# Designing a nanobody against a Pseudomonas pilus chaperone

The target is a Pseudomonas protein containing a pilus assembly chaperone N-terminal domain.

Target sequence: MNNYFAKGAALGGFLSLLTGPSHAGITLDGTRVVLAGPKKEASILVQNDESASFIIQSWIEPFSASTEQDIPLAITPPLKRLDGNARQRLRVLYQGTGLAADRESVFWLSVQEVPQKSKDENVLQIAVRQRIKLFYRPANLPGDVDQAPSKLQWRLALKNGKPTLEVRNDSAFHISFATVNIKSGSNTYPAPATMLLPYSSQSFAVEGTDSLVPNGTTRIEFETINDEGVSIQHSSNLSS

Starting nanobody: EVQLVESGGGLVQAGGSLRLSCVASGITSSSNVMAWYRQPPGNERDWVATILGEGTFYADSVKGRFTVSRDNAKNTLYLQMNSLEPEDTATYYCWDQTHKIWGQGTLVTVSS

Structure prediction before any mutation:
Amino acid sequence: MNNYFAKGAALGGFLSLLTGPSHAGITLDGTRVVLAGPKKEASILVQNDESASFIIQSWIEPFSASTEQDIPLAITPPLKRLDGNARQRLRVLYQGTGLAADRESVFWLSVQEVPQKSKDENVLQIAVRQRIKLFYRPANLPGDVDQAPSKLQWRLALKNGKPTLEVRNDSAFHISFATVNIKSGSNTYPAPATMLLPYSSQSFAVEGTDSLVPNGTTRIEFETINDEGVSIQHSSNLSS
Amino acid sequence: EVQLVESGGGLVQAGGSLRLSCVASGITSSSNVMAWYRQPPGNERDWVATILGEGTFYADSVKGRFTVSRDNAKNTLYLQMNSLEPEDTATYYCWDQTHKIWGQGTLVTVSS
Repeated sequence: MNNYFAKGAALGGFLSLLTGPSHAGITLDGTRVVLAGPKKEASILVQNDESASFIIQSWIEPFSASTEQDIPLAITPPLKRLDGNARQRLRVLYQGTGLAADRESVFWLSVQEVPQKSKDENVLQIAVRQRIKLFYRPANLPGDVDQAPSKLQWRLALKNGKPTLEVRNDSAFHISFATVNIKSGSNTYPAPATMLLPYSSQSFAVEGTDSLVPNGTTRIEFETINDEGVSIQHSSNLSS
Repeated sequence: EVQLVESGGGLVQAGGSLRLSCVASGITSSSNVMAWYRQPPGNERDWVATILGEGTFYADSVKGRFTVSRDNAKNTLYLQMNSLEPEDTATYYCWDQTHKIWGQGTLVTVSS
């Protein structure tokens, strides 16, 4: 069966633009890690794109700085010397308890390279840190992670006299926004958004206007980032 | 100050058993995640086993032969090593993820 006219063919062209030479530092083989139950382990590959050796440090952090609970996740190895062009699999381990069973949980996975000391005193040493989202997705959650963005409920309201875009997520999944825009007539108004938590509502300030009032042409056009790190376009009407 | 001290290493014949201990001092509560690593002579430090809450995880090379456990009242992590092979010869290190510290290691030599 030949399905070469799928939407995915357009995305393949972007990947071919990434064939340039290696840069200083490390490359992760994904922009997020999803540990999907009932599995107790997930991994991501780290590659040293340089000929020089680096020490790589890895750790897991709470997604919110105000969280004080012990993290029921382990990362291995936490420290590794990675020779030039070598690869290292980082493993994330979960014991099966300690996280919510009715929704996704989110953390940061951080990988930091530490450059080796330079013999040239005039060379600037720069440590590079990458931080990606780490999701735990329990087994048997209601709904479908790929369908969750299309079921968001959007409302435009005034908050302290300013237009505010409100969104409700009734799903068990996080929604990672790349862009959120309000289209009204021929005008586009950004509403820069942060990631939306499961079973939550959030408000985002609308930029570029102090007086936007919805009408019958008002739509929300937004992009989300899926498990594979791909941007997906969505369009929605206001729900009331 | 938090410190980890490993002990229990030594010389053992192939097929034998050893029990390693790692005592944590200077902590007020046990860490949720602790692990054993080993560094064979001339090689990099490799993962052996992790204890995470009540769960245990093992490298494929040691599954069924090694058992990680802990006693939180004594702030001690254990590694029971059975059916030892010459390839298990290494310096064994304890790792505490919460405090991000390593022990100084204990040498295990398995003779044929």

The site spans the target's loop and strand residues from D70 to R81 and R91 to T97, plus K40 and W59. Numbering is sequential along each chain rather than by an antibody scheme, and every substitution is in the binder. All structures and effects come from comparing computed models, not from measurement.

## 1. G55H

What is the net effect on binding of G55H, in CDR2?

Prediction: A large loss.

Glycine only grazes the target's Q95, and with histidine the model cannot place the binder reliably. The loop may need glycine's flexibility or small size.

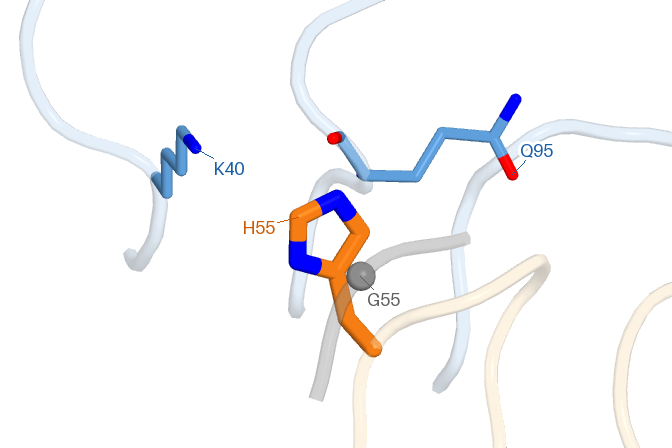
G55H near the target's K40 and Q95, with the old side chain gray, the new one orange and target residues blue. These views use one predicted model apiece and draw its polar contacts as dashes; the description keeps to bonds found in a majority of the models.

## 2. V33Q

How does V33Q, in CDR1, affect target engagement?

Prediction: Probably weaker engagement.

Valine rests against the target's A74, which the longer, polar glutamine scarcely reaches. Salt bridges form elsewhere, to the target's K80 and R91, but binder Q97 loses its hydrogen bonds to the L73 and I75 backbone, apparently a poor exchange.

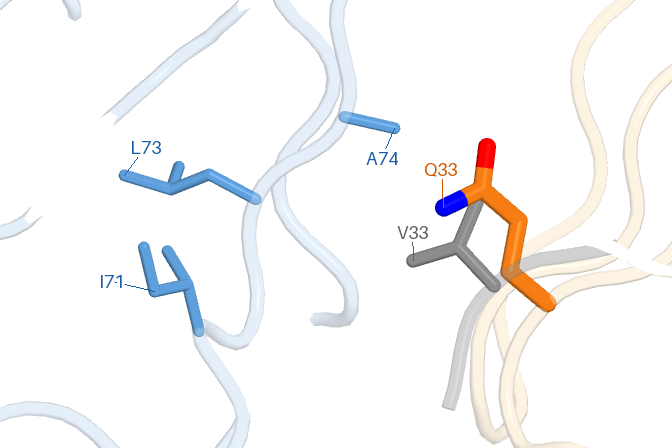
V33Q beside the target's I71, L73 and A74.

## 3. K100L

Is K100L, in CDR3, a gain-of-binding variant?

Prediction: No, it loses substantially.

Lysine lies against the target's W59, while leucine finds no lasting partner. An aromatic ring can favor both lysine's long chain and its positive charge, and leucine offers neither.

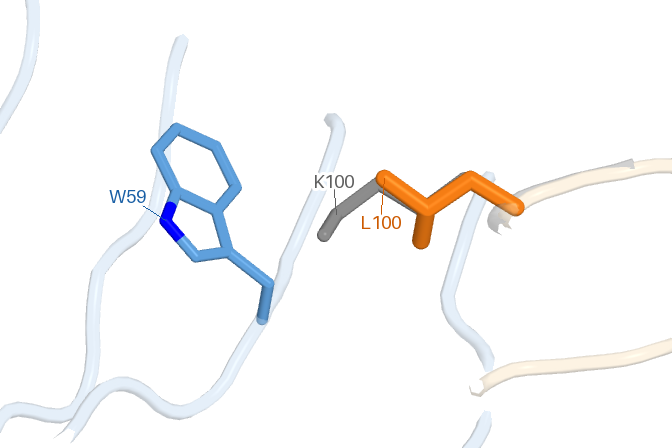
K100L beside the target's W59.

## 4. E54L

What does E54L, in CDR2, do to binding overall?

Prediction: Essentially no net effect.

Both residues hydrogen-bond to the target's Q95 through their backbone, which may explain why the side chain matters little.

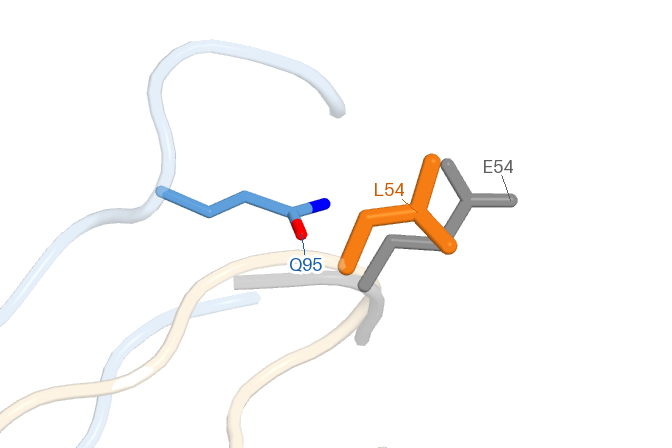
E54L beside the target's Q95.

## 5. T98K

What follows for engagement from T98K, in CDR3?

Prediction: Probably stronger engagement.

Threonine has no stable contact, whereas lysine reaches the target's D70, and binder N32 gains a backbone hydrogen bond to that same residue. Length and positive charge plausibly suit this acidic loop, though no salt bridge is evident. T98K joins the current lead.

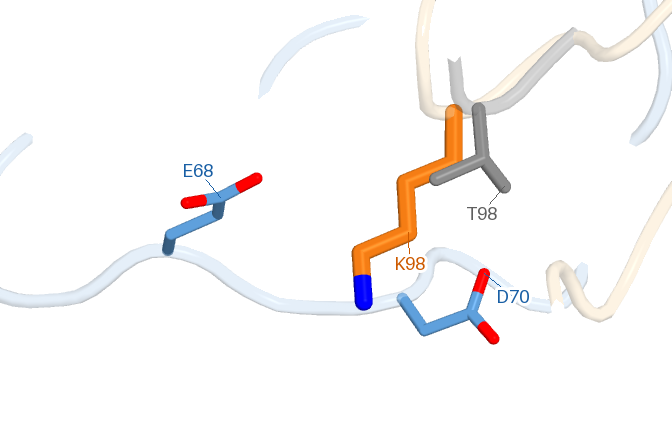
T98K near the target's E68 and D70.

## 6. E54L

Does E54L count as a gain in binding with K98 now present?

Prediction: No, binding is about neutral.

Glutamate and leucine alike only brush the target's Q95, so little is exchanged. The current lead keeps E54.

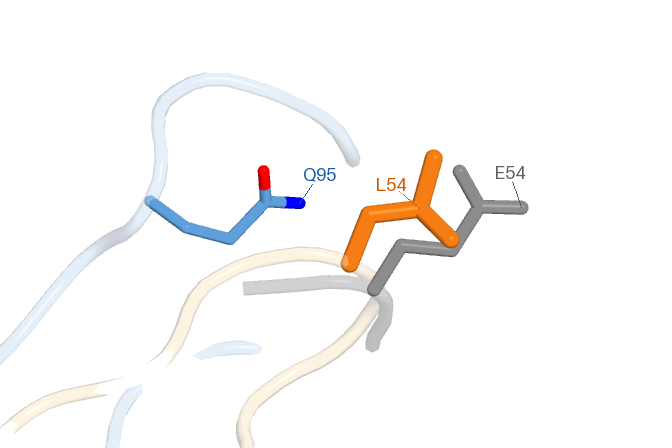
E54L near the target's Q95.

## 7. Q97L

What is the net effect of giving the current lead Q97L, in CDR3?

Prediction: A large loss in binding.

Glutamine hydrogen-bonds to the backbone of the target's L73 and I75. Leucine's side chain cannot, and it settles on nothing else. Binder N32 and K98 also lose the target's D70, and K100 loses W59, suggesting that glutamine anchors its neighbors.

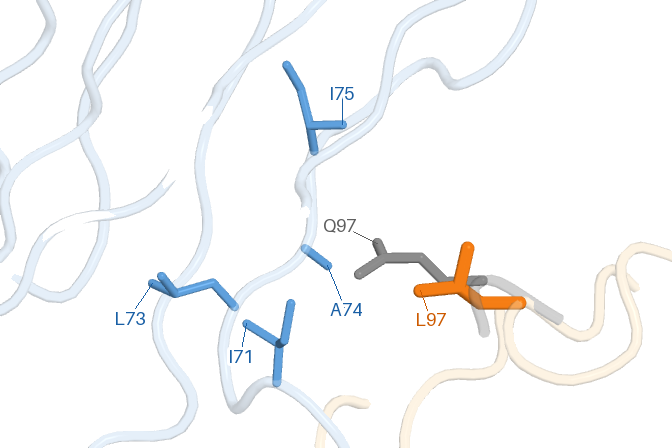
Q97L beside the target's I71, L73, A74 and I75.

## 8. N32L

How does engagement respond to N32L, in CDR1?

Prediction: It probably strengthens.

Leucine retains asparagine's backbone hydrogen bond to the target's D70 and adds packing against D70 and P72. Proline's nonpolar ring is a natural partner for it. N32L is carried forward.

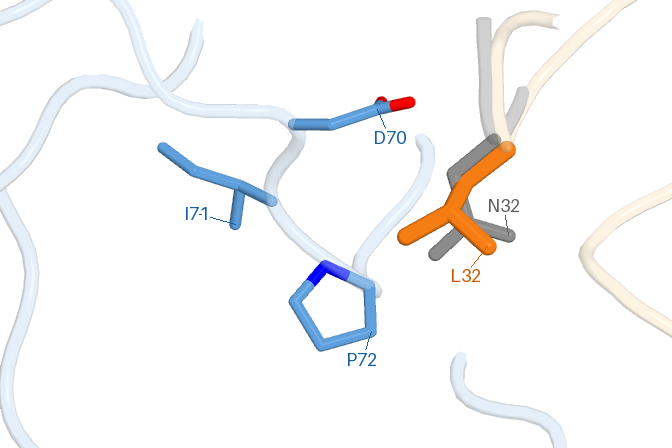
N32L beside the target's D70, I71 and P72.

## 9. G53A

Should G53A, in CDR2, be considered a gain-of-binding variant?

Prediction: Yes, it gains binding.

Neither residue holds a contact with the target, so the effect seems indirect, perhaps a stiffening of the loop. The target's P72 switches from binder L52 to V33, while binder W47 picks up L93 and E54 picks up G96. The current lead becomes N32L+G53A+T98K.

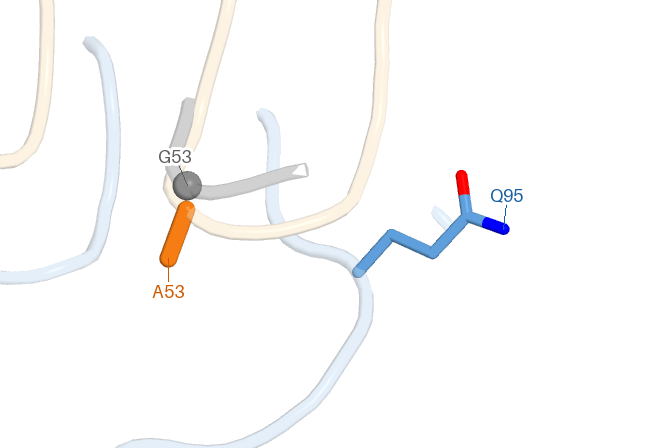
G53A near the target's Q95.

## 10. L32T

Where does L32T, in CDR1, leave binding?

Prediction: About where it was.

Threonine keeps the backbone bond to the target's D70 and the packing on P72, and replaces leucine's packing on D70 with a hydrogen bond. Binder E54 loses its hydrogen bond to the target's T97. These changes seem to balance, and L32 stays.

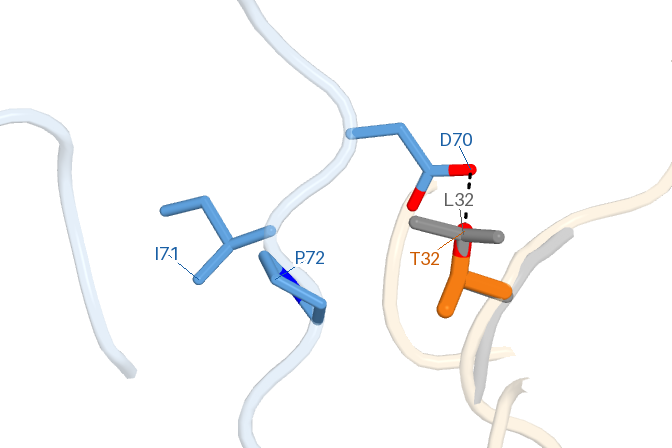
L32T beside the target's D70, I71 and P72.

## 11. T50M

What is the consequence of T50M, in CDR2, for engagement?

Prediction: Probably much weaker engagement.

Threonine touches the target's L93, and methionine extends to A74 and T76 as well. Binder L52 also gains contacts, but W47 loses T76 and L93, and V33 loses P72. The larger side chain likely crowds out well-placed neighbors.

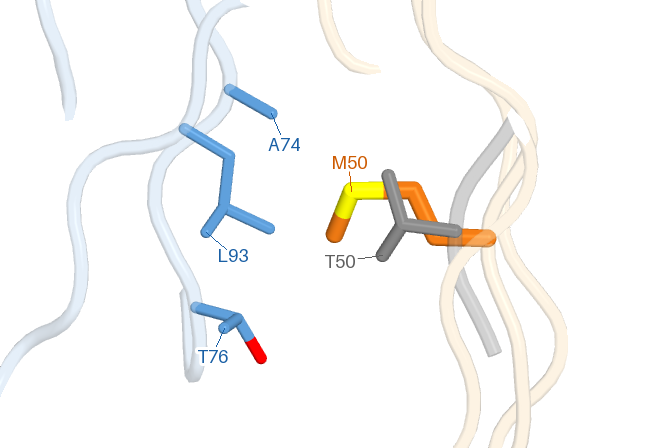
T50M among the target's A74, T76 and L93.

## 12. G55A

Does G55A, in CDR2, gain binding?

Prediction: No, it loses heavily.

Where glycine skims the target's Q95, alanine packs against it and forms a backbone hydrogen bond. Yet the contacts that binder V33, W47 and E54 gained with G53A disappear. Since histidine also fares badly here, the loop may require a shape that only glycine adopts easily.

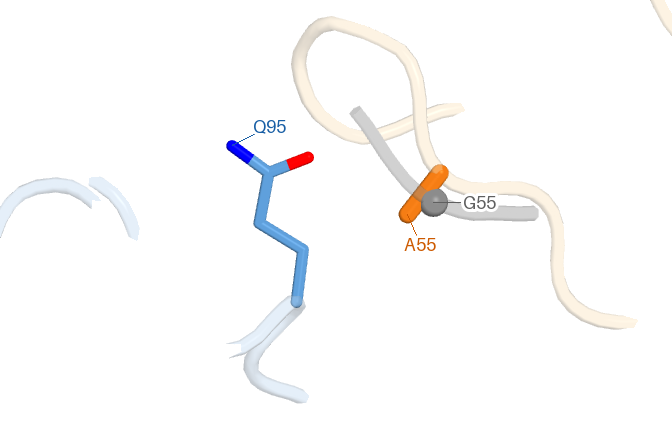
G55A beside the target's Q95.

## 13. F57I

What is the net result for binding of F57I, in CDR2?

Prediction: A large loss.

Phenylalanine spans the target's K40, L93 and Q95. Isoleucine misses K40, while binder W47 loses T76 and L93, and T50 loses L93. The broad ring seems to support this whole cluster.

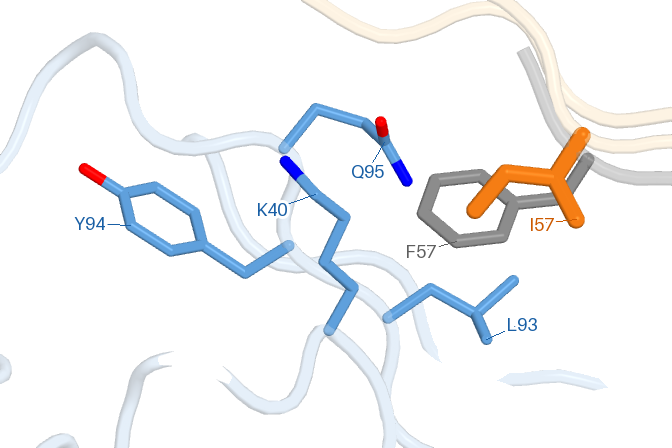
F57I among the target's K40, L93, Y94 and Q95.

## 14. K98H

How does K98H, in CDR3, bear on engagement?

Prediction: Probably little change.

Histidine rests on the target's D70 as lysine does. Because histidine is usually uncharged, reach may matter more here than charge. K98 stays.

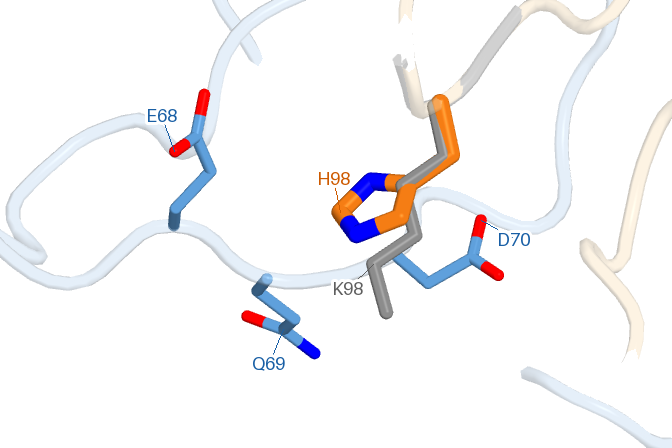
K98H near the target's E68, Q69 and D70.

## What the target asks of a binder

The best design is N32L+G53A+T98K, predicted to bind far better than the start, with a confidently modelled interface.

Final sequence: EVQLVESGGGLVQAGGSLRLSCVASGITSSSLVMAWYRQPPGNERDWVATILAEGTFYADSVKGRFTVSRDNAKNTLYLQMNSLEPEDTATYYCWDQKHKIWGQGTLVTVSS

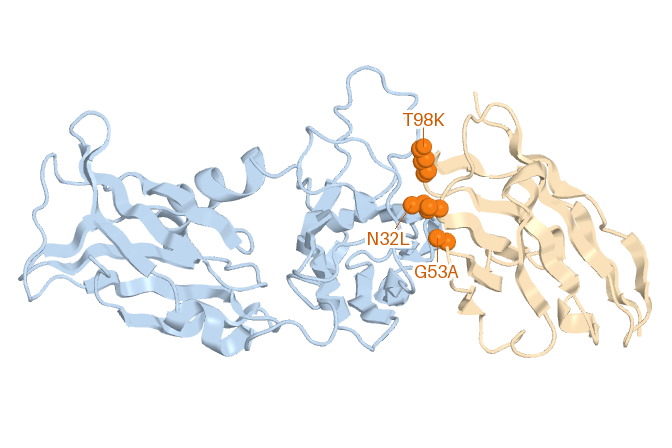
The final complex, with the target pale blue, the binder pale orange and side chains that differ from the start as orange spheres.

The predictions favor glutamine at binder position 97 to hydrogen-bond the target's L73 and I75 backbone, lysine at 100 against W59, and phenylalanine at 57 across K40, L93 and Q95. At the target's D70 and P72, they favor leucine or threonine at binder position 32 and lysine or histidine at 98. Binder Y37, W47, W95 and W102 supply aromatic contacts along the target's T76 to P78, though none was varied.

Elsewhere the models prefer compact binder residues: valine at 33, threonine at 50, alanine at 53 and glycine at 55. Position 54 accepted glutamate or leucine in the designs where both were tried. The predictions argue against leucine at 97 or 100, isoleucine at 57, and added bulk at 33, 50 or 55, where new contacts can cost more than they bring.